# A nanobody against an archease domain

A lysine on one strand of this target offers a partner two kinds of chemistry: a positively charged tip and a greasy stem. It belongs to an archease domain-containing protein from a candidate division Zixibacteria bacterium, and the binder facing it is a nanobody.

Target sequence: MPFKLTDAHTSGDIGLTATGRDLAELFVDSALGLTSIMVESGGLSERRQIPIALEAETLEKLYLHWLSEIIYLKDAESFLLRGCEIRIFQTEKAILKGVLRGDTIDRQHHILKADVKAVTYYKFRLEQVGEVWQGEVVFDL

Starting nanobody: QVQLQESGGGLVQPGGSLRLSCAASGSIFSGYPIGWYRQPPGKQREWVATIFPDGDTYYADSVKGRFAISRDNAKNTVYLQMNDLKPEDTAVYYCNARGFRGSSWGQGTQVTVSS

In silico complex, binder last:
Amino acid sequence: MPFKLTDAHTSGDIGLTATGRDLAELFVDSALGLTSIMVESGGLSERRQIPIALEAETLEKLYLHWLSEIIYLKDAESFLLRGCEIRIFQTEKAILKGVLRGDTIDRQHHILKADVKAVTYYKFRLEQVGEVWQGEVVFDL
Amino acid sequence: QVQLQESGGGLVQPGGSLRLSCAASGSIFSGYPIGWYRQPPGKQREWVATIFPDGDTYYADSVKGRFAISRDNAKNTVYLQMNDLKPEDTAVYYCNARGFRGSSWGQGTQVTVSS
């Protein structure tokens, strides 16, 4: 319902589209979609909690930083996101703050899938259409 | 040029209280969320609580309702009020300022909850 995975036009890459009724829902759904590319989510606990704080000049850049941070936490901290509680608002900058909930990678219990290396700018967008927020992103594998 | 300095640790009985302090440099205090992490004996470091420059607070589930994080803008200091302490709260507590793609850590203060 909240996201779809698509083949990118090139070998090895994977696309994600997501929707949300507000920015936070869109960001959460996009992040859970990203997790689903990397691991079977049913095996993840929420025992590990990580605070998060991001800012960017625009909401679109914040969206890019958000997804990039999830990849970074996987690489640098062995963290796989299972859920989160976030708030997003804009003052002079776009701001995200909240708590990530998830698990440390455990090769005995987790069924790992693709290794996502990066967010790309190809078809990258964040926009509001009517009352619905939409996001599209292609990940480099 | 110390950027984060913890104090206030000690020995306390179960059910007791302690207040930890984290003094921060002005640029750290005004620019970054500041929080507390703890490392129990033989375990990995875990997040406890964070306060943002605008005053918003967040807590790990294990401490909600018992711990309160606050800030004093005049002293560039963040406090962690720890109430109803339990033996499992025994740990070295670290102050942390989280920037983009990095963190600054204090040196830690020991909290021991024991009869």

Residues are numbered sequentially along each chain, not by an antibody scheme. The lysine is the target's Lys97, and the site also includes Arg87, a strand running from Gln49 to Leu54, and a helical face bearing Glu69, Tyr72 and Glu77. Every structure and every effect on binding described here is computed, not measured. Each mutant is made from, and compared with, the best design so far, called the incumbent.

## 1. Asp56 to Gly

The binder's Asp56, in CDR2, forms salt bridges with the target's Arg87 and Lys97. Binding-wise, the Gly variant is predicted to be severely impaired. No reliable pose emerges. Glycine has no side chain to meet these positive charges and also loosens the backbone, so either change may contribute. The starting design remains the incumbent.

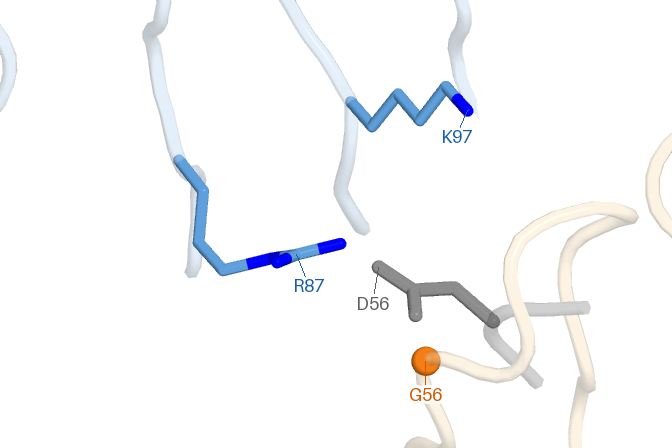
Asp56 to Gly beside the target's Arg87 and Lys97, with the old side chain in gray, the new in orange and target residues in blue. Throughout, dashed lines are the polar contacts of just the one model drawn; the discussion ignores those that don't recur across predictions.

## 2. Phe52 to Leu and Tyr58 to Ser

In the binder's CDR2, Phe52 rests against the target's Ala53 and Lys97, and Tyr58 covers its Gly98 and Val99. For this double mutant, predicted binding deteriorates sharply, and the complex cannot be modelled with confidence. Losing both rings plausibly strips away too much packing surface, though the blame cannot be divided. Neither mutation is kept.

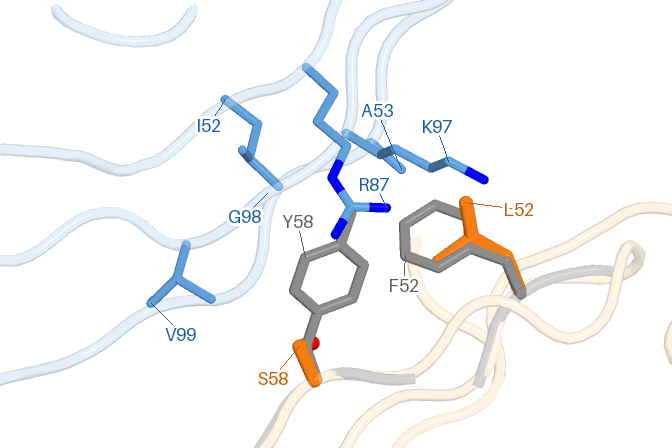
Phe52 to Leu and Tyr58 to Ser, overlaid on the earlier pose near the target's Ala53, Lys97, Gly98 and Val99.

## 3. Arg98 to Gln

Consider the binder's Arg98, in CDR3, which pairs with the target's Glu69. Glutamine here leaves predicted binding about the same. It leans on the target's Pro51 instead, while the binder's Asp61 loses a hydrogen bond to the target's Gln49. The salt bridge to Glu69 therefore seems dispensable. The incumbent stands.

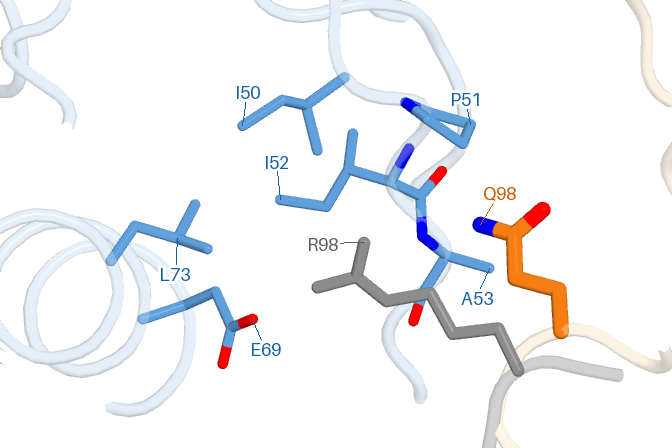
Arg98 to Gln near the target's Pro51 and Glu69.

## 4. Asp56 to Gln

A neutral amide replaces the binder carboxylate that bridges the target's Arg87 and Lys97. Binding-wise, the Gln variant is predicted to be impaired. Gln56 only grazes Arg87, and the pose shifts: the binder's Trp47 leaves the target's Pro51 and Val99, and new contacts elsewhere do not compensate. Polarity without charge is apparently insufficient here, and Asp56 stays.

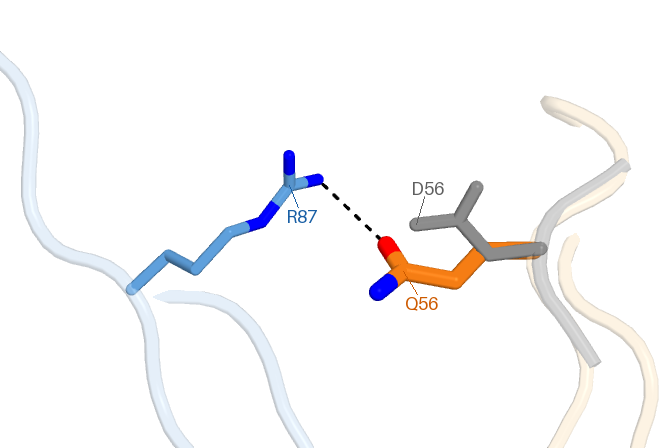
Asp56 to Gln beside the target's Arg87, with the old binder overlaid on the new pose.

## 5. Asp56 to Glu and Gly99 to Arg

The binder's Asp56 engages the target's Arg87 and Lys97, whereas its Gly99, in CDR3, has no steady partner. For this double mutant, predicted binding improves. Glu56 keeps the salt bridges and now packs against Arg87 as well as Lys97, while Arg99 finds no lasting contact. The longer acid is a plausible cause, but this mutant cannot separate the two mutations. Both pass into the new incumbent.

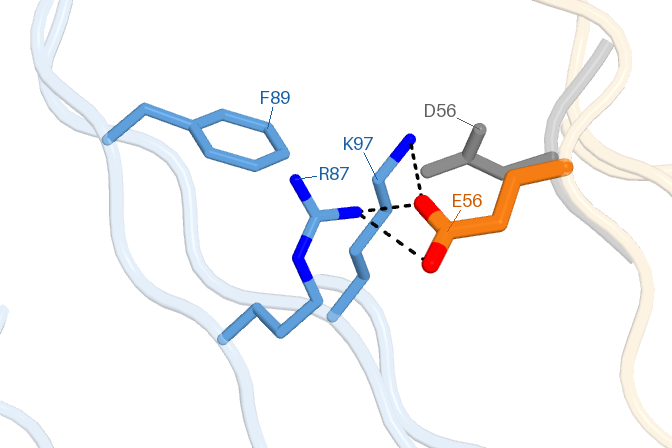
Asp56 to Glu among the target's Arg87, Phe89 and Lys97.

## 6. Asp54 to Tyr

Take the binder's Asp54, another CDR2 acid paired with the target's Lys97. Tyrosine here hurts predicted binding. The ring makes no steady contact with the target, so a salt bridge appears to be given up for nothing in return. Asp54 is retained.

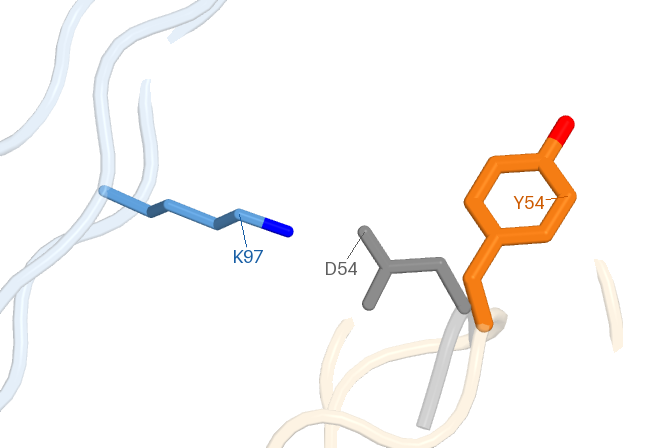
Asp54 to Tyr beside the target's Lys97.

## 7. Arg98 to Lys

In the incumbent, the binder's Arg98 only brushes the target's Ile50, Pro51 and Glu69. Binding-wise, the Lys variant is predicted to be essentially unchanged. Lysine skims Pro51 and Glu69 just as lightly. Together with the glutamine result, this suggests a tolerant position. The incumbent keeps its arginine.

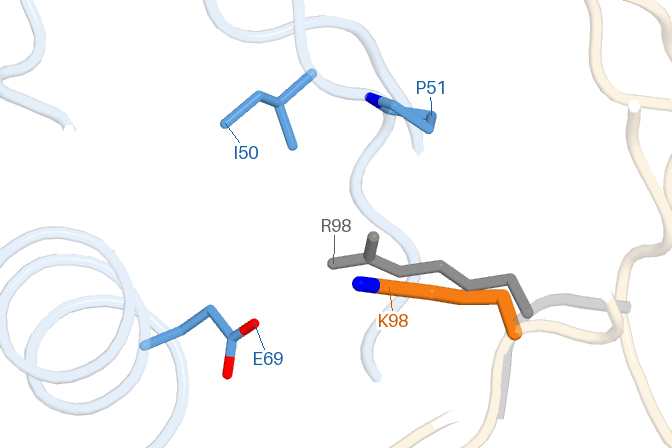
Arg98 to Lys near the target's Ile50, Pro51 and Glu69.

## 8. Phe52 to Leu and Asp54 to Glu

Both binder residues meet the target's Lys97, Asp54 through charge and Phe52 through packing that extends to Ala53. For this double mutant, predicted binding deteriorates severely, leaving no trustworthy pose. Since the charge is conserved, suspicion falls on the lost ring, although the longer acid may also fit poorly. Both mutations are discarded.

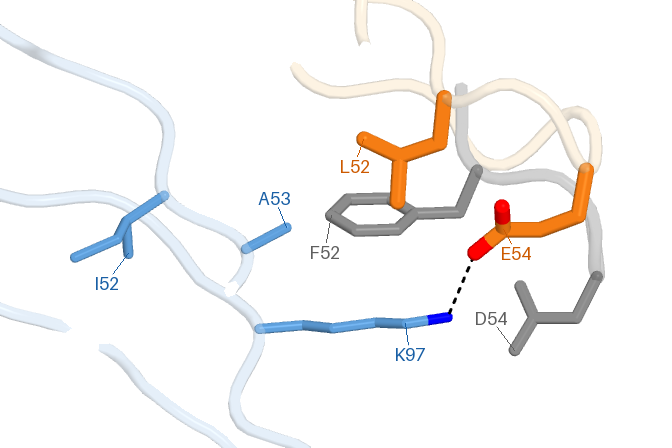
Phe52 to Leu and Asp54 to Glu near the target's Ile52, Ala53 and Lys97.

## 9. Phe52 to Val

Here the binder's Phe52, lying against the target's Ala53 and Lys97, changes alone. Valine greatly hurts predicted binding, and no dependable pose is found. A short, branched side chain presumably cannot span the surface that the flat ring covers. Position 52 thus matters in its own right, and the incumbent keeps Phe52.

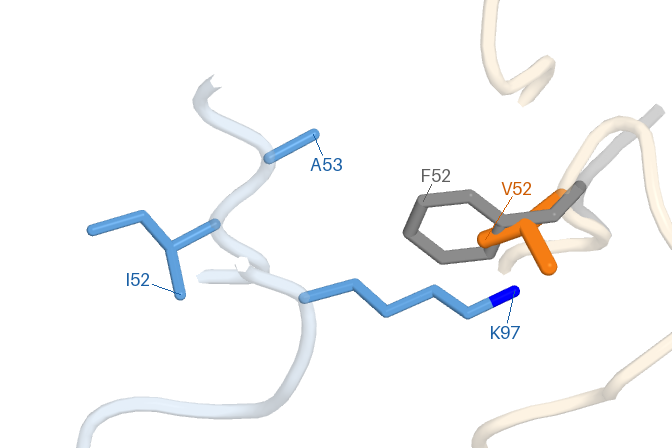
Phe52 to Val, overlaid on the earlier pose near the target's Ile52, Ala53 and Lys97.

## 10. Pro33 to Leu

The binder's Pro33, in CDR1, scarcely reaches the target's Ala53. Binding-wise, the Leu variant is predicted to be greatly improved. Leu33 lies along the target's Pro51, Ile52 and Ala53, probably burying nonpolar surface that the compact proline could not cover.

The neighbors adjust too. The binder's Thr50 and Arg98 settle against the target's Pro51 and Ile50 respectively, and its Tyr58 gains a hydrogen bond to Arg87. The binder's Asp61 releases the target's Gln49 and Arg101. This mutant becomes the incumbent.

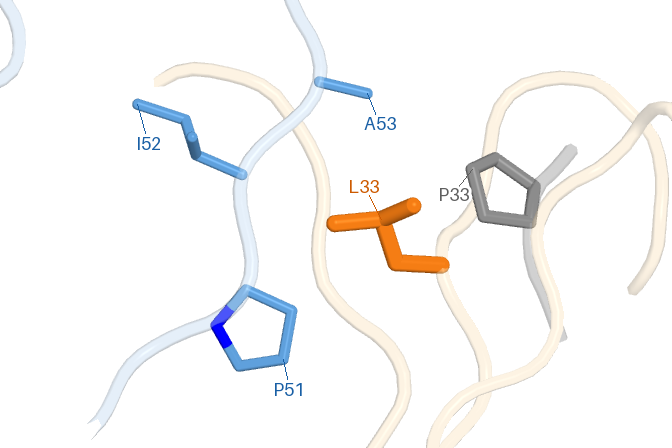
Pro33 to Leu along the target's Pro51, Ile52 and Ala53.

## 11. Glu56 to Asp

The binder's Glu56, paired with the target's Arg87 and Lys97, returns to its original form. For the Asp variant, predicted binding deteriorates. The salt bridges survive, but the binder's Leu33 loses the target's Ile52, and its Arg98 loses Ile50 and Glu77. The shorter acid may reach its partners only by pulling the binder slightly out of place. Glutamate, now favored in a direct comparison, stays.

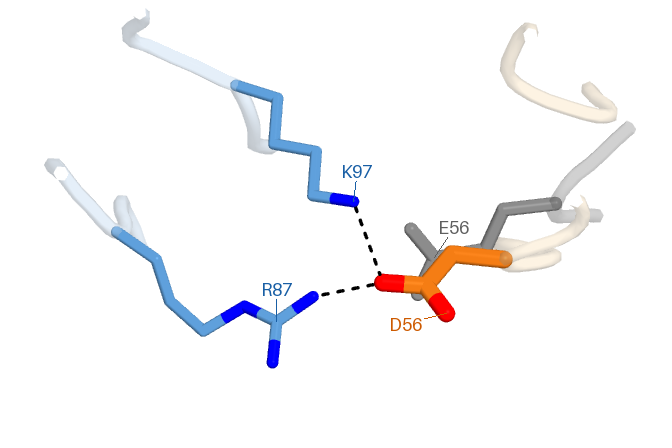
Glu56 to Asp beside the target's Arg87 and Lys97.

## 12. Arg101 to Gly

Consider the binder's Arg101, in CDR3, which lies against the target's Tyr72 and makes backbone hydrogen bonds with Glu69 and Tyr72. Glycine makes little difference to predicted binding. The Tyr72 contacts disappear but the backbone bond to Glu69 remains, suggesting that the side chain contributes little. The incumbent is unchanged.

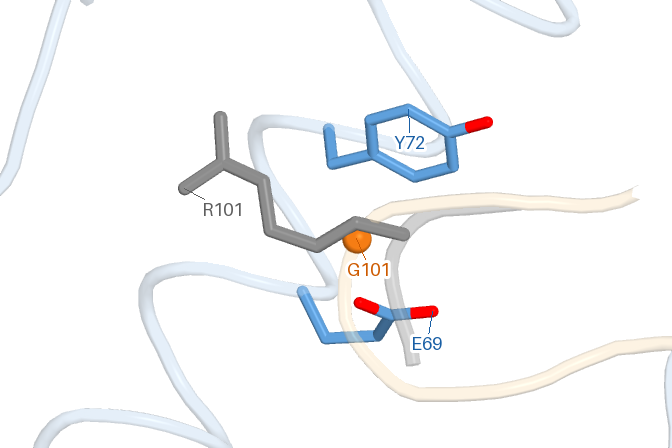
Arg101 to Gly near the target's Glu69 and Tyr72.

## 13. Tyr58 to Ile

The binder's Tyr58 hydrogen-bonds to the target's Arg87 and rests on its Val99. Binding-wise, the Ile variant is predicted to be improved. Ile58 gives up both contacts and packs against the target's Pro51, while the binder's Trp47 also leaves Val99. Closing a hydrophobic cluster around the proline seems worth more than an exposed hydrogen bond. This is the new incumbent.

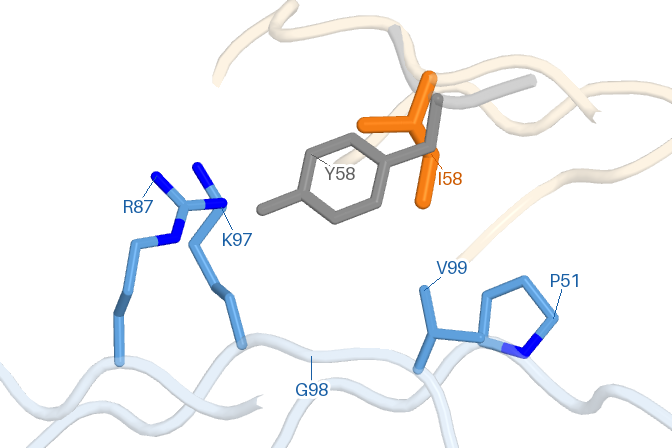
Tyr58 to Ile among the target's Pro51, Arg87 and Val99.

## 14. Arg101 to Ser

The binder's Arg101 still touches the target's Tyr72 and holds Glu69 through a backbone hydrogen bond. For the Ser variant, predicted binding persists about unchanged. Serine preserves both contacts and adds a hydrogen bond to Glu69, which may merely replace one made with water. The mutation is not carried forward.

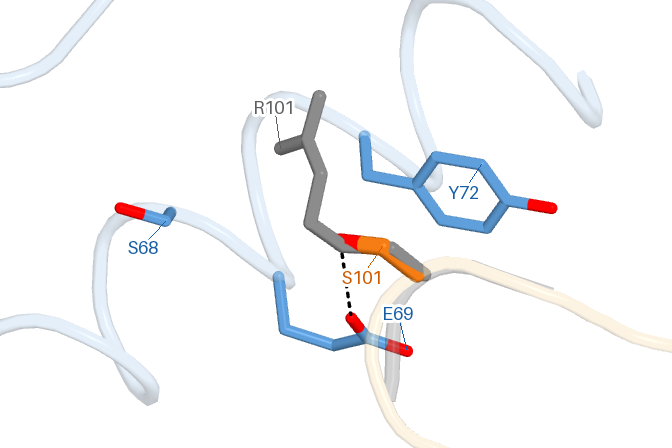
Arg101 to Ser near the target's Ser68, Glu69 and Tyr72.

## 15. Ile34 to Met

Take the binder's Ile34, in CDR1, which has no steady contact with the target. Methionine leaves predicted binding much as it was and likewise finds no partner. This position usually points into a nanobody's core, where a similar hydrophobic residue is probably tolerated. Ile34 stays.

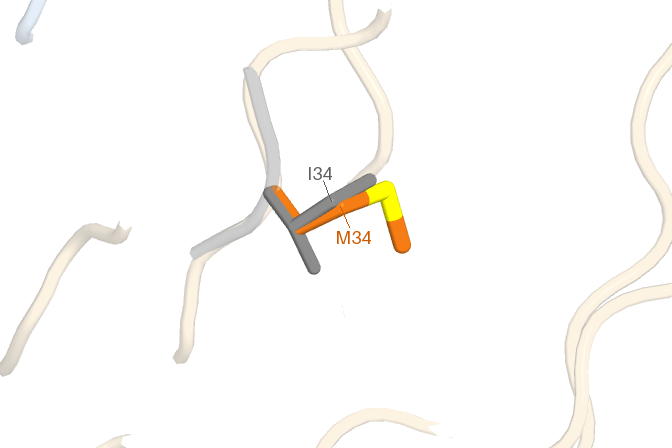
Ile34 to Met, with no target residue close enough to be drawn.

## 16. Gly102 to Asp

The binder's Gly102, in CDR3, lightly touches the target's Tyr72. Binding-wise, the Asp variant is predicted to be impaired. Asp102 has no steady partner, and although salt bridges form elsewhere, the binder's Leu33 and Ile58 both lose the target's Pro51. Local contacts do not explain this. The loop may need glycine's flexibility, or the acid may be repelled by the helix's glutamates. Gly102 is retained.

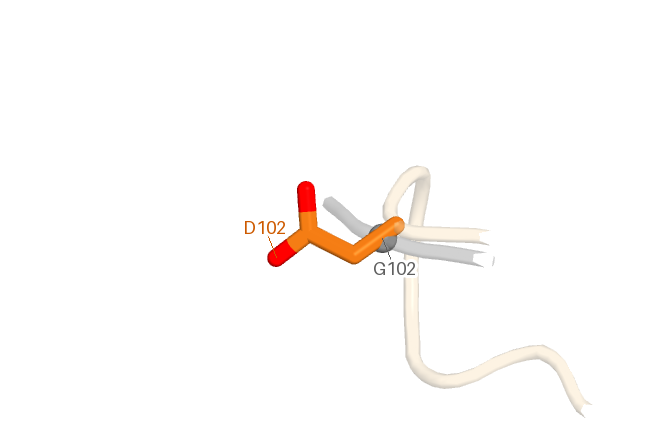
Gly102 to Asp, with the old binder overlaid on the new pose and no target residue near enough to be drawn.

## 17. Leu33 to Asp

The binder's Leu33 packs against the target's Pro51 and Ile52. For the Asp variant, predicted binding deteriorates sharply. Asp33 hardly touches even Ala53, and the pose shifts, costing the binder's Thr50 its contact with Pro51 and its Phe100 contact with the target's Leu54. A short, charged side chain is probably ill suited to this nonpolar strand. Leu33 stays.

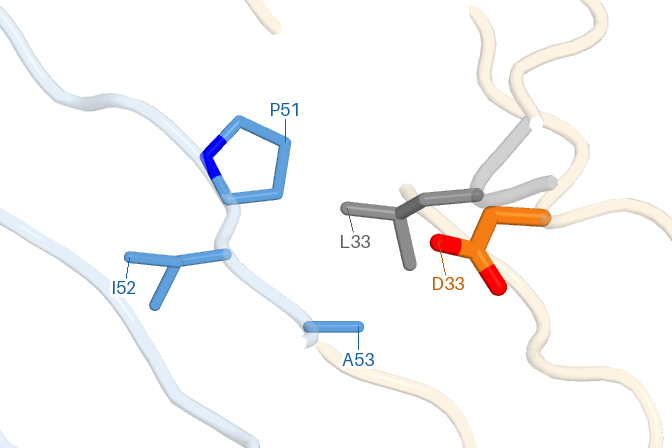
Leu33 to Asp beside the target's Pro51, Ile52 and Ala53.

## What this target wants from a binder

The best design overall is mutant 13, which carries Pro33 to Leu, Asp56 to Glu, Tyr58 to Ile and Gly99 to Arg. Its interface is modelled with confidence, and its predicted binding is far better than that of the starting nanobody.

Final nanobody: QVQLQESGGGLVQPGGSLRLSCAASGSIFSGYLIGWYRQPPGKQREWVATIFPDGETIYADSVKGRFAISRDNAKNTVYLQMNDLKPEDTAVYYCNARRFRGSSWGQGTQVTVSS

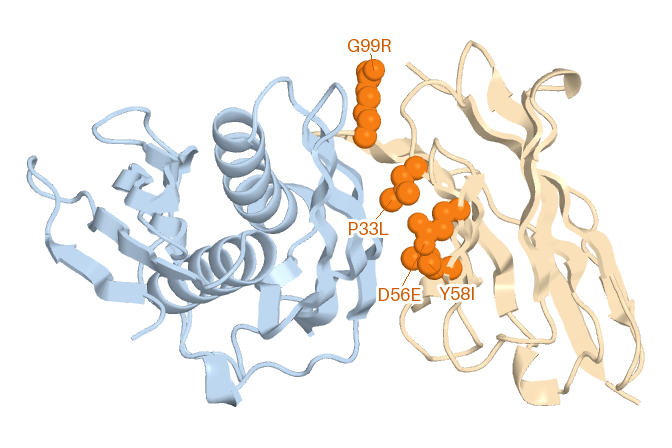
The whole final complex, with the target in pale blue, the binder in pale orange and side chains that differ from the start as orange spheres.

The predictions favor a hydrophobic cover over the target's Pro51 and its strand, supplied by the binder's Leu33 and Ile58 alongside Trp47 and Thr50. They also favor an aromatic ring at binder position 52, against the target's Ala53 and Lys97, and acids at positions 54 and 56 facing the Lys97 and Arg87 patch. At 56, glutamate is preferred to aspartate.

On the helical side, the binder's Phe100 packs against the target's Leu54, His65, Ser68 and Glu69, and its Arg98 and Ser103 engage Glu77. Phe100 and Ser103 are never varied, nor are Trp47 and Thr50, so their importance is untested, as is the separate effect of Arg99. Binder positions 34, 98 and 101 tolerate the replacements tried.

The predictions argue against shrinking the binder's Phe52, neutralizing position 54 or 56, and placing aspartate at 33 or 102. Extra hydrogen bonds and salt bridges do not by themselves improve modelled binding, which is best when the acids stay paired and the nonpolar strand stays covered.